Fitting a helical minibinder to a deazaflavin-dependent oxidoreductase

The surface covered by this binder combines a stretch of beta strand, loops rich in aromatic side chains, and flanking helices that carry both leucines and arginines. It belongs to a nitroreductase family deazaflavin-dependent oxidoreductase from Chloroflexota.

The target sequence, which may be one domain of the protein: MAKTHKVPLFVHLGNMLTLTLLRAGFKLVGPFIFFGNYPMYLLTVRGRKSGQPRTVALAIIERDGKRYVGSVYGIVDWVRNLRAAKEAILTRGRRTETVNVRELPQKEAALVLREDVKDGNPFARSYGVTADSSLEEFERTVLTHPIFLVESK

The starting binder, with 77 residues and three helices: FTKEEEQLAYAISFAKEAILDEEPVAQNLYMAHDILEMGLETKHPLLRERSKILYKEWKKKYKEVEEYEKKKEEEEQ

In silico complex, binder last:
Amino acid sequence: MAKTHKVPLFVHLGNMLTLTLLRAGFKLVGPFIFFGNYPMYLLTVRGRKSGQPRTVALAIIERDGKRYVGSVYGIVDWVRNLRAAKEAILTRGRRTETVNVRELPQKEAALVLREDVKDGNPFARSYGVTADSSLEEFERTVLTHPIFLVESK
Amino acid sequence: FTKEEEQLAYAISFAKEAILDEEPVAQNLYMAHDILEMGLETKHPLLRERSKILYKEWKKKYKEVEEYEKKKEEEEQ
């Protein structure tokens, strides 16, 4: 019998829904896609050079009634665009929300990230930190991995 | 599946879509890489095997994106 890697029907059905949404050009990550305890969002921000909307998938830190956008992979294009625009559209499932963002100062960002990593952030390795990392290490990390506070408009 | 395994299965499906995207986005490929590395470490044999297959496809796609980004930088100079 050939080894088949059949996907269970439930997982296959979910894949078809995700494919449909992505192929419609919205690049949405619906409420049915969770990664650990971190909700997945689409973030849309205007390009700083082109003015054209750019959409990426990312996890958002939810803590103490606040939401933060972390730059897991460092200062890539969406981070530069968000710094310039200071606003974005957050999409989760069928809900869209226009938000302002404020880049956190270094010490505040370090505390947010440290507590999130201690809570089991699955991307700690990509930040280059662990739950046992010192506060000084977090302070250095956020210099190249900025964190933005999400603010309502 | 456990809840965690269901979530991983959905995340692996996102990784597949990021690999298949004809207009690739680096952030989504980086996210796909992290997801697939988590999938390589799962104890669920079907999810682990699917992650191995997609990781090979991810490497091919990533190489294409790296070459595309280099060409764009050269054209901007």

All structures and binding effects here are computed estimates, and only experiments could confirm them. Each design in this ranked series was compared with the best so far, called the working design. Residues belong to the binder unless identified as the target's.

The first design was V25Y+L46W. V25, in the loop before helix 2, grazed target T55 and V56, while L46 in helix 3 had no lasting contact. Predicted binding showed a loss relative to the starting design. The variant could not be placed reliably on the target, so contacts offered no explanation.

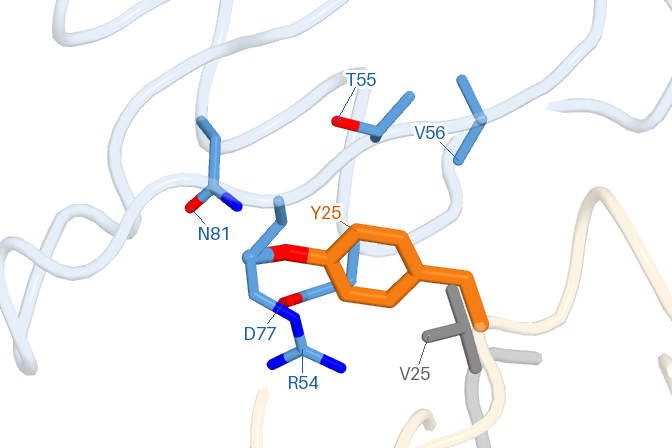
V25Y near target T55 and V56, with the old side chain gray, the new one orange and target residues blue. Each close-up shows one of several predicted models, with close polar atoms joined by dashes; the description keeps to bonds found in a majority of the models.

In Q7V+R50F, the original Q7 in helix 1 rested against target F34, and R50 in helix 3 had no regular partner. Predicted affinity after these replacements was reduced. The binding arrangement was uncertain, and neither replacement could be singled out.

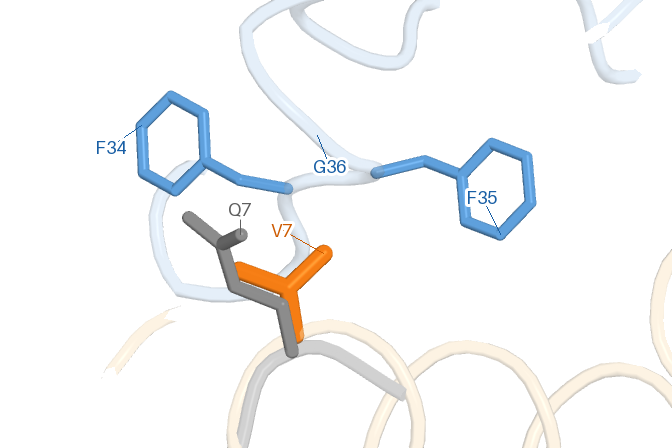
Q7V near target F34, F35 and G36, with the variant overlaid on the earlier pose.

D21E+D34P changed two aspartates. Loop residue D21 made no consistent contact, whereas D34 in helix 2 hydrogen-bonded to target Y73 and S126 and lay against target Y73 and F123. The modelled interface was plausibly less stable. No clear pose emerged. Proline lacks the carboxylate for those bonds and disrupts helices, either of which could have mattered.

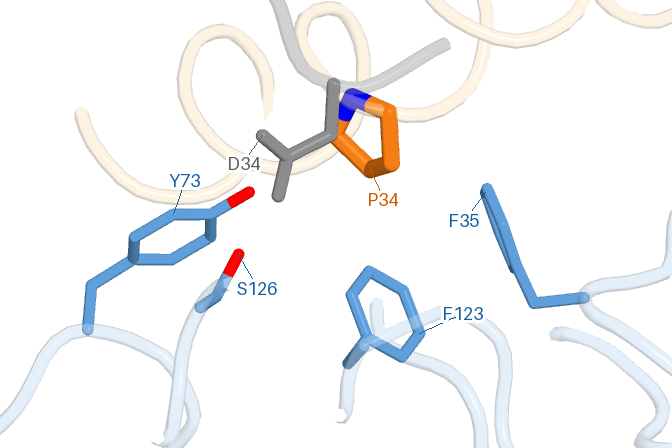
D34P among target F35, Y73, F123 and S126.

V25S+R50I replaced the valine that brushed target T55 and V56, along with the unpartnered arginine. We'd expect binding to be much stronger than the starting design's, and this became the working design. The binder shifted, with S25 just reaching target V56 and I50 grazing target L13 and L17. F1 met target L21, Y10 met target P31, and Q7 moved from target F34 to F35. Losing a charge near target leucines may have allowed a better fit, though the serine could also have contributed.

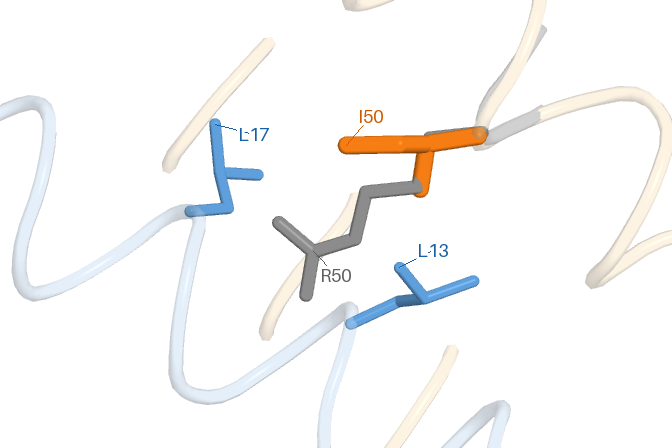
R50I near target L13 and L17, with the old binder overlaid on the new pose.

Next came L8V+Q27W+E69N. L8 skimmed target F35, and E69 sat near the similarly charged target D77. Q27 in helix 2 nestled among target V56, Y73 and W78, hydrogen-bonding to that tryptophan and the target's A57 backbone. The computed binding verdict was much worse. No dependable pose was found. Tryptophan was perhaps too large for the glutamine's niche, outweighing any relief from removing the acid.

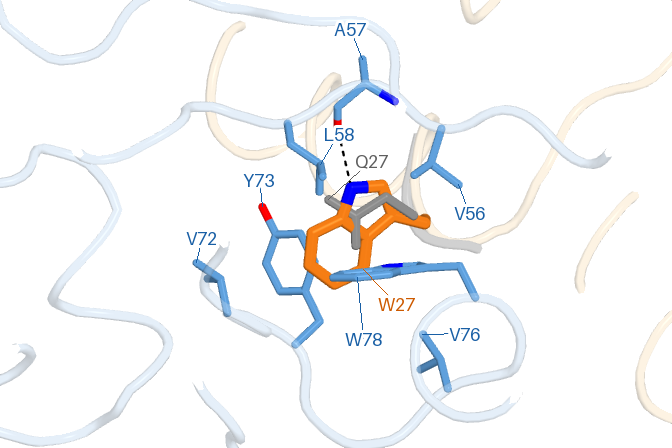
Q27W beside target V56, A57, Y73 and W78.

Y10F+I19R altered helix 1, where Y10 leaned on target P31 and I19 on target F10. In predicted binding, the result was a loss against the working design. The new phenylalanine contacted target V29, G30 and F32, while R19 only brushed target N15, and M31 lost target F32. Trading a hydrophobic contact for an unpaired charge may have been costly, as may losing the tyrosine hydroxyl.

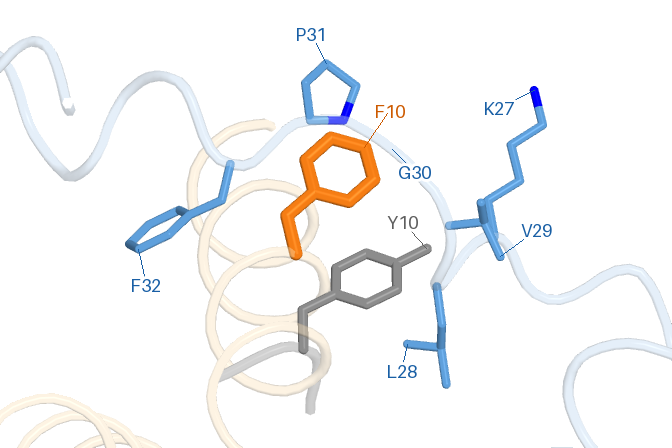
Y10F along the target loop from K27 to F32.

In Y30N+E73R+E75D, the original Y30 lay against target Y73 and V76. In helix 3, E73 had no regular partner and E75 scarcely reached target K49. Predicted affinity was sharply reduced. N30 still touched target Y73 and hydrogen-bonded to it through the binder backbone, but lost target V76. R73 grazed target R80, and D75 made no lasting contact. A small amide was probably a poor substitute for the ring's broad surface.

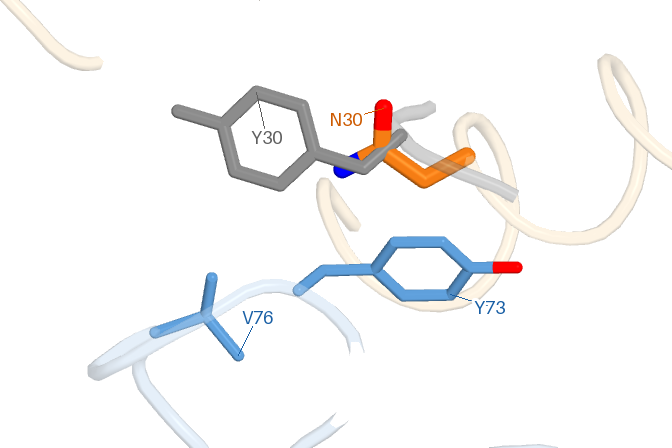
Y30N beside target Y73 and V76.

L8V+Y10M changed the leucine skimming target F35 and the tyrosine on target P31. The modelled interface was plausibly far less stable. V8 fell out of contact, M10 settled against target L21 and L28, and Q7, Y30 and M31 each lost some packing. The replacements may have disturbed how both of the first two helices sat.

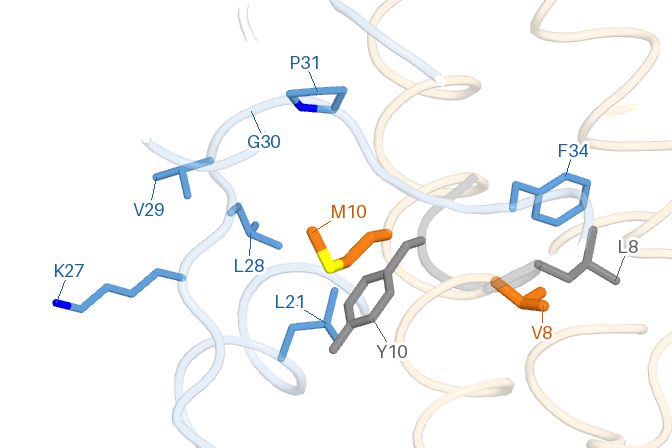
Y10M and L8V with target L21, L28, P31 and F34.

S25E+L54M+K60E replaced a serine lightly touching target V56, a leucine against target F10, and a lysine with no stable contact. We'd expect stronger binding than the working design's, and all three replacements were carried forward. E25 lay against target R54 and V56 and formed a salt bridge with that arginine, despite the nearby target D77. Neither M54 nor E60 held a contact. As the binder shifted, E17 paired with target K27 and I50 reached target L19. The new charge pairs are a reasonable explanation, although S25E was not tested alone.

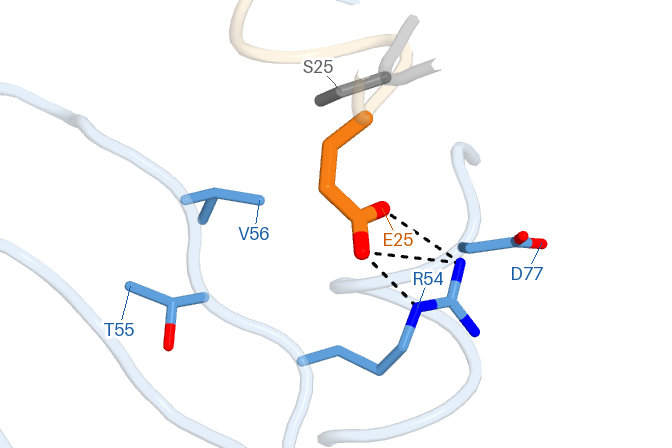
S25E with target R54, T55, V56 and D77.

Q27F+Y30W+I50M changed the glutamine bonded to target A57 and W78, the tyrosine on target Y73, and the isoleucine now seated against target L19, L22 and R23. The verdict on predicted binding was a large decline. The binder's placement was unresolved. Phenylalanine cannot supply glutamine's side-chain hydrogen bonds, but the other replacements may have shared the blame.

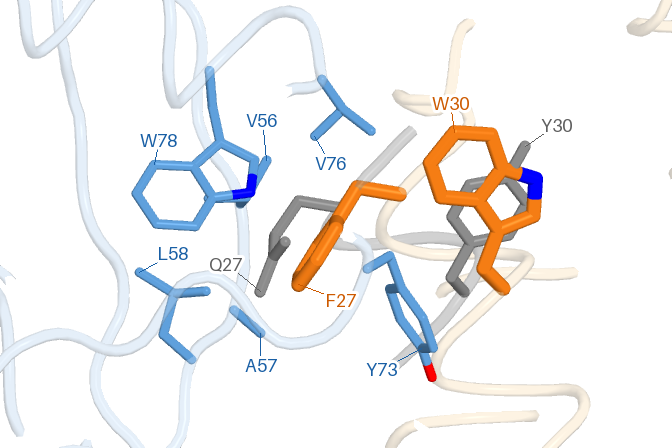
Q27F and Y30W near target A57, Y73, V76 and W78.

N28L+D34Y replaced two polar residues of helix 2. N28 hydrogen-bonded to the target's A57 backbone, and D34 to target Y73 and S126. Computed binding showed a heavy loss relative to the working design. There was no trustworthy pose to inspect, but giving up short hydrogen-bonding side chains at both sites was a likely cause.

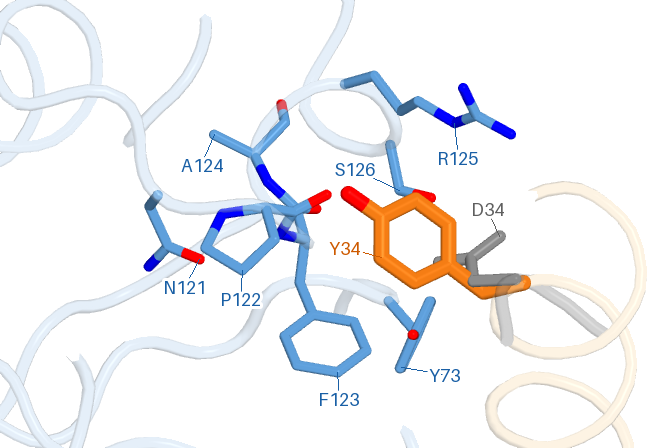
D34Y near target Y73, F123 and S126, with the variant overlaid on the earlier pose.

In I12T+A26V+E37P, the old I12 and A26 made glancing contacts with target L22 and V76 respectively, while E37 formed a salt bridge with target R125. Expected affinity was greatly reduced. V26 still grazed target V76, but T12 and P37 had no lasting partners. The binder moved, and Q7 lost its hold on target F35 and G36. Proline removed a charge pair and probably distorted helix 2 as well.

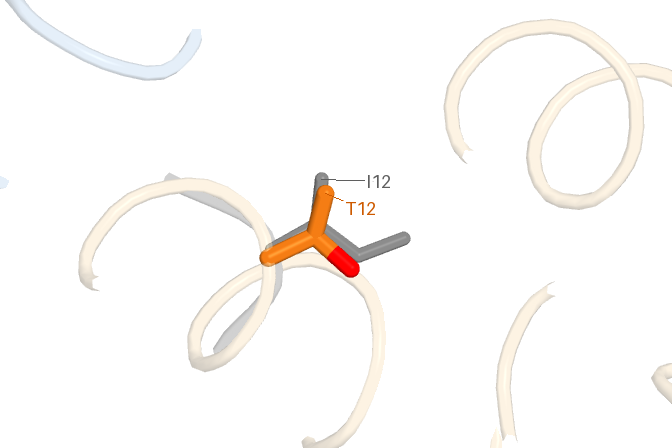
I12T with the old binder overlaid on the new pose and no target residue close enough to draw.

Y10F+M31W+D34M followed. Y10 now rested on target L28 and G30, M31 fitted among target M40, A57, L58, Y73 and F123, and D34 bonded to target Y73 and S126. The predicted interface was plausibly much less stable. The binder adopted a different pose, with its F10 against target L21 and L28 and M34 against target F35. W31 lost target L58 but added target F32, F35 and a bond to the target's A57 backbone. Its wider reach apparently could not offset the rearrangement and the missing aspartate bonds.

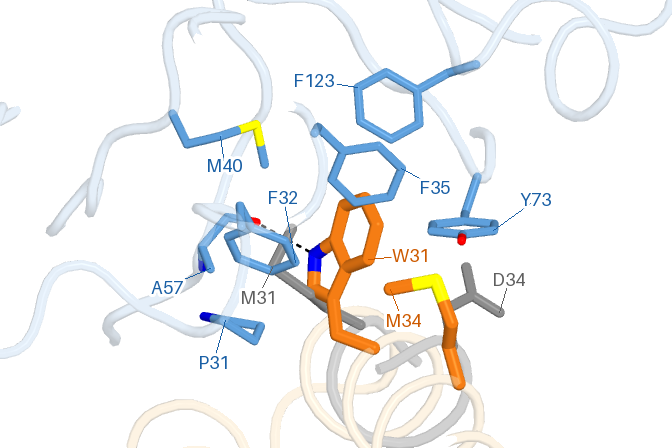
M31W and D34M among target F32, F35, M40, A57, Y73 and F123.

Q27H+E41K changed the glutamine bonded to target A57 and W78 and a glutamate paired with target R125. We'd expect binding on par with the working design's, and neither replacement was kept. H27 preserved the glutamine's hydrogen bonds and packing and also touched target L58, suggesting that a compact polar ring can serve here. K41 put a positive charge near target R125 and D34 lost its bond to target S126, while K72 paired with target D77. Gains and losses may have cancelled.

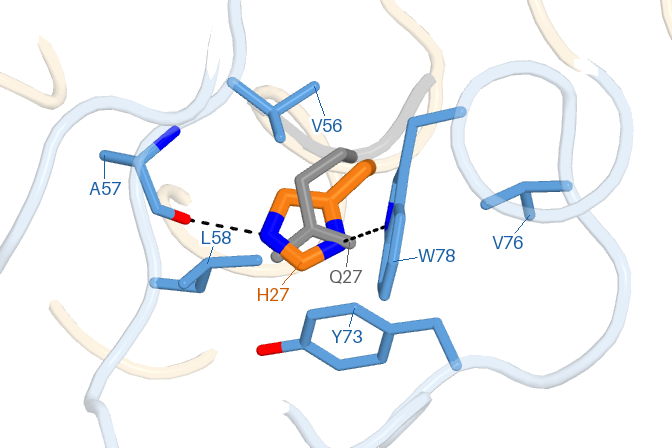
Q27H among target V56, A57, L58, Y73 and W78.

In Y10I+A11M+I50S, the original Y10 contacted target L28 and G30, A11 sat against target F32 and F35, and I50 covered target L19, L22 and R23. The modelled verdict was worsened binding. In a shifted pose, I10 met target I33, M11 retained only target F35, and S50 lost contact. Serine probably offered too little to the leucine patch, and methionine may have crowded the alanine's space.

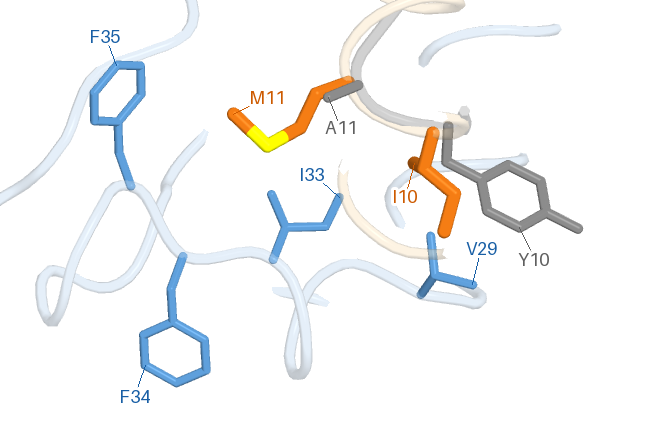
Y10I and A11M near target V29, I33, F34 and F35, with the old binder overlaid on the new pose.

D34L+M38L replaced the aspartate bonded to target Y73 and S126 and the methionine lying across target F35, P122 and F123. For predicted binding, the result was a large loss against the working design. The binder shifted, leaving L34 on target F35 and L38 on target F34. This part of helix 2 had let go of target F123, perhaps because leucine supplies neither aspartate's hydrogen bonds nor methionine's flexible reach.

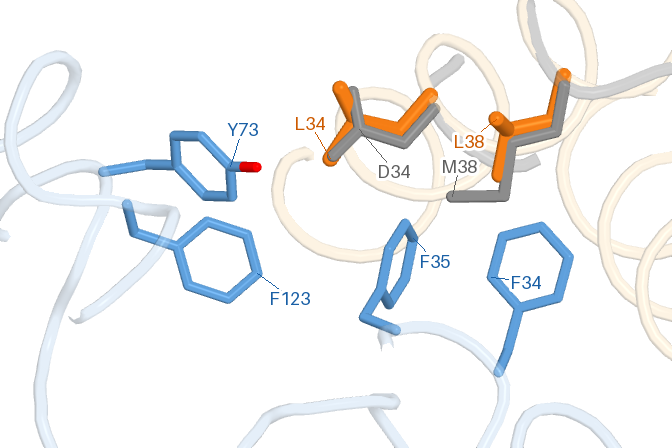
D34L and M38L with target F34, F35, Y73 and F123, the old binder overlaid on the new pose.

Y10K+N28K+I50V touched every helix. Y10 lay on target L28 and G30, N28 bonded to the target's A57 backbone, and I50 met target L19, L22 and R23. Predicted affinity fell steeply. With the binder displaced, K10 kept target L28 and bonded to the target's K27 backbone, V50 moved to target L13, and K28 had no stable partner. Lysine was probably ill suited to replace asparagine's short link to the strand, though its effect was not isolated.

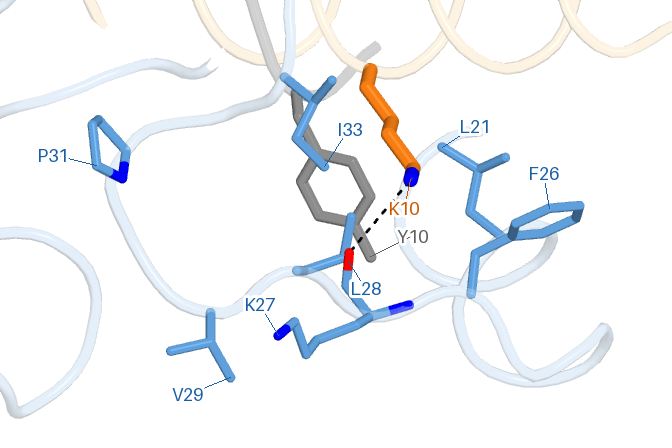
Y10K near target L21, K27, L28 and P31.

The best design overall came from V25S+R50I followed by S25E+L54M+K60E, a net change of V25E+R50I+L54M+K60E. It had a confidently modelled interface and was predicted to bind far better than the start.

Its sequence: FTKEEEQLAYAISFAKEAILDEEPEAQNLYMAHDILEMGLETKHPLLREISKIMYKEWKEKYKEVEEYEKKKEEEEQ

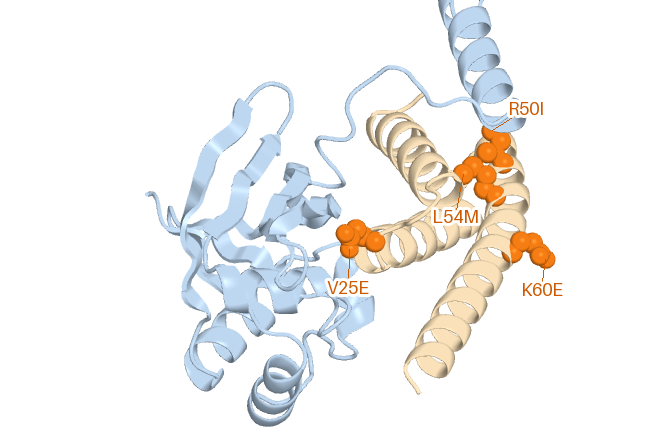
The final complex, with the target pale blue, the binder pale orange and side chains that differ from the start as orange spheres.

The predictions favor a binder whose second helix sets small polar groups among the target's aromatic residues. That means glutamine, or possibly histidine, at position 27 for the target's A57 backbone and W78, asparagine at 28 for the same backbone, and aspartate at 34 for target Y73 and S126. Around them, Y30 and the flexible M31 and M38 supply the packing. On helix 1, the favored arrangement keeps Q7, Y10, a small A11 and F14 along the target loop from L28 to G36.

Toward the edges, the models favor isoleucine at 50 against target L19 and L22, and acids facing the target's basic residues: E17 for target K27, E25 for target R54, and E37 and E41 for target R125. They disfavor proline in helix 2, large hydrophobic rings at 27, and giving up Y10, N28 or D34. Since every design combined replacements, these preferences are inferred from groups of changes, but they consistently caution against trading the hydrogen bonds of helix 2 for hydrophobic bulk.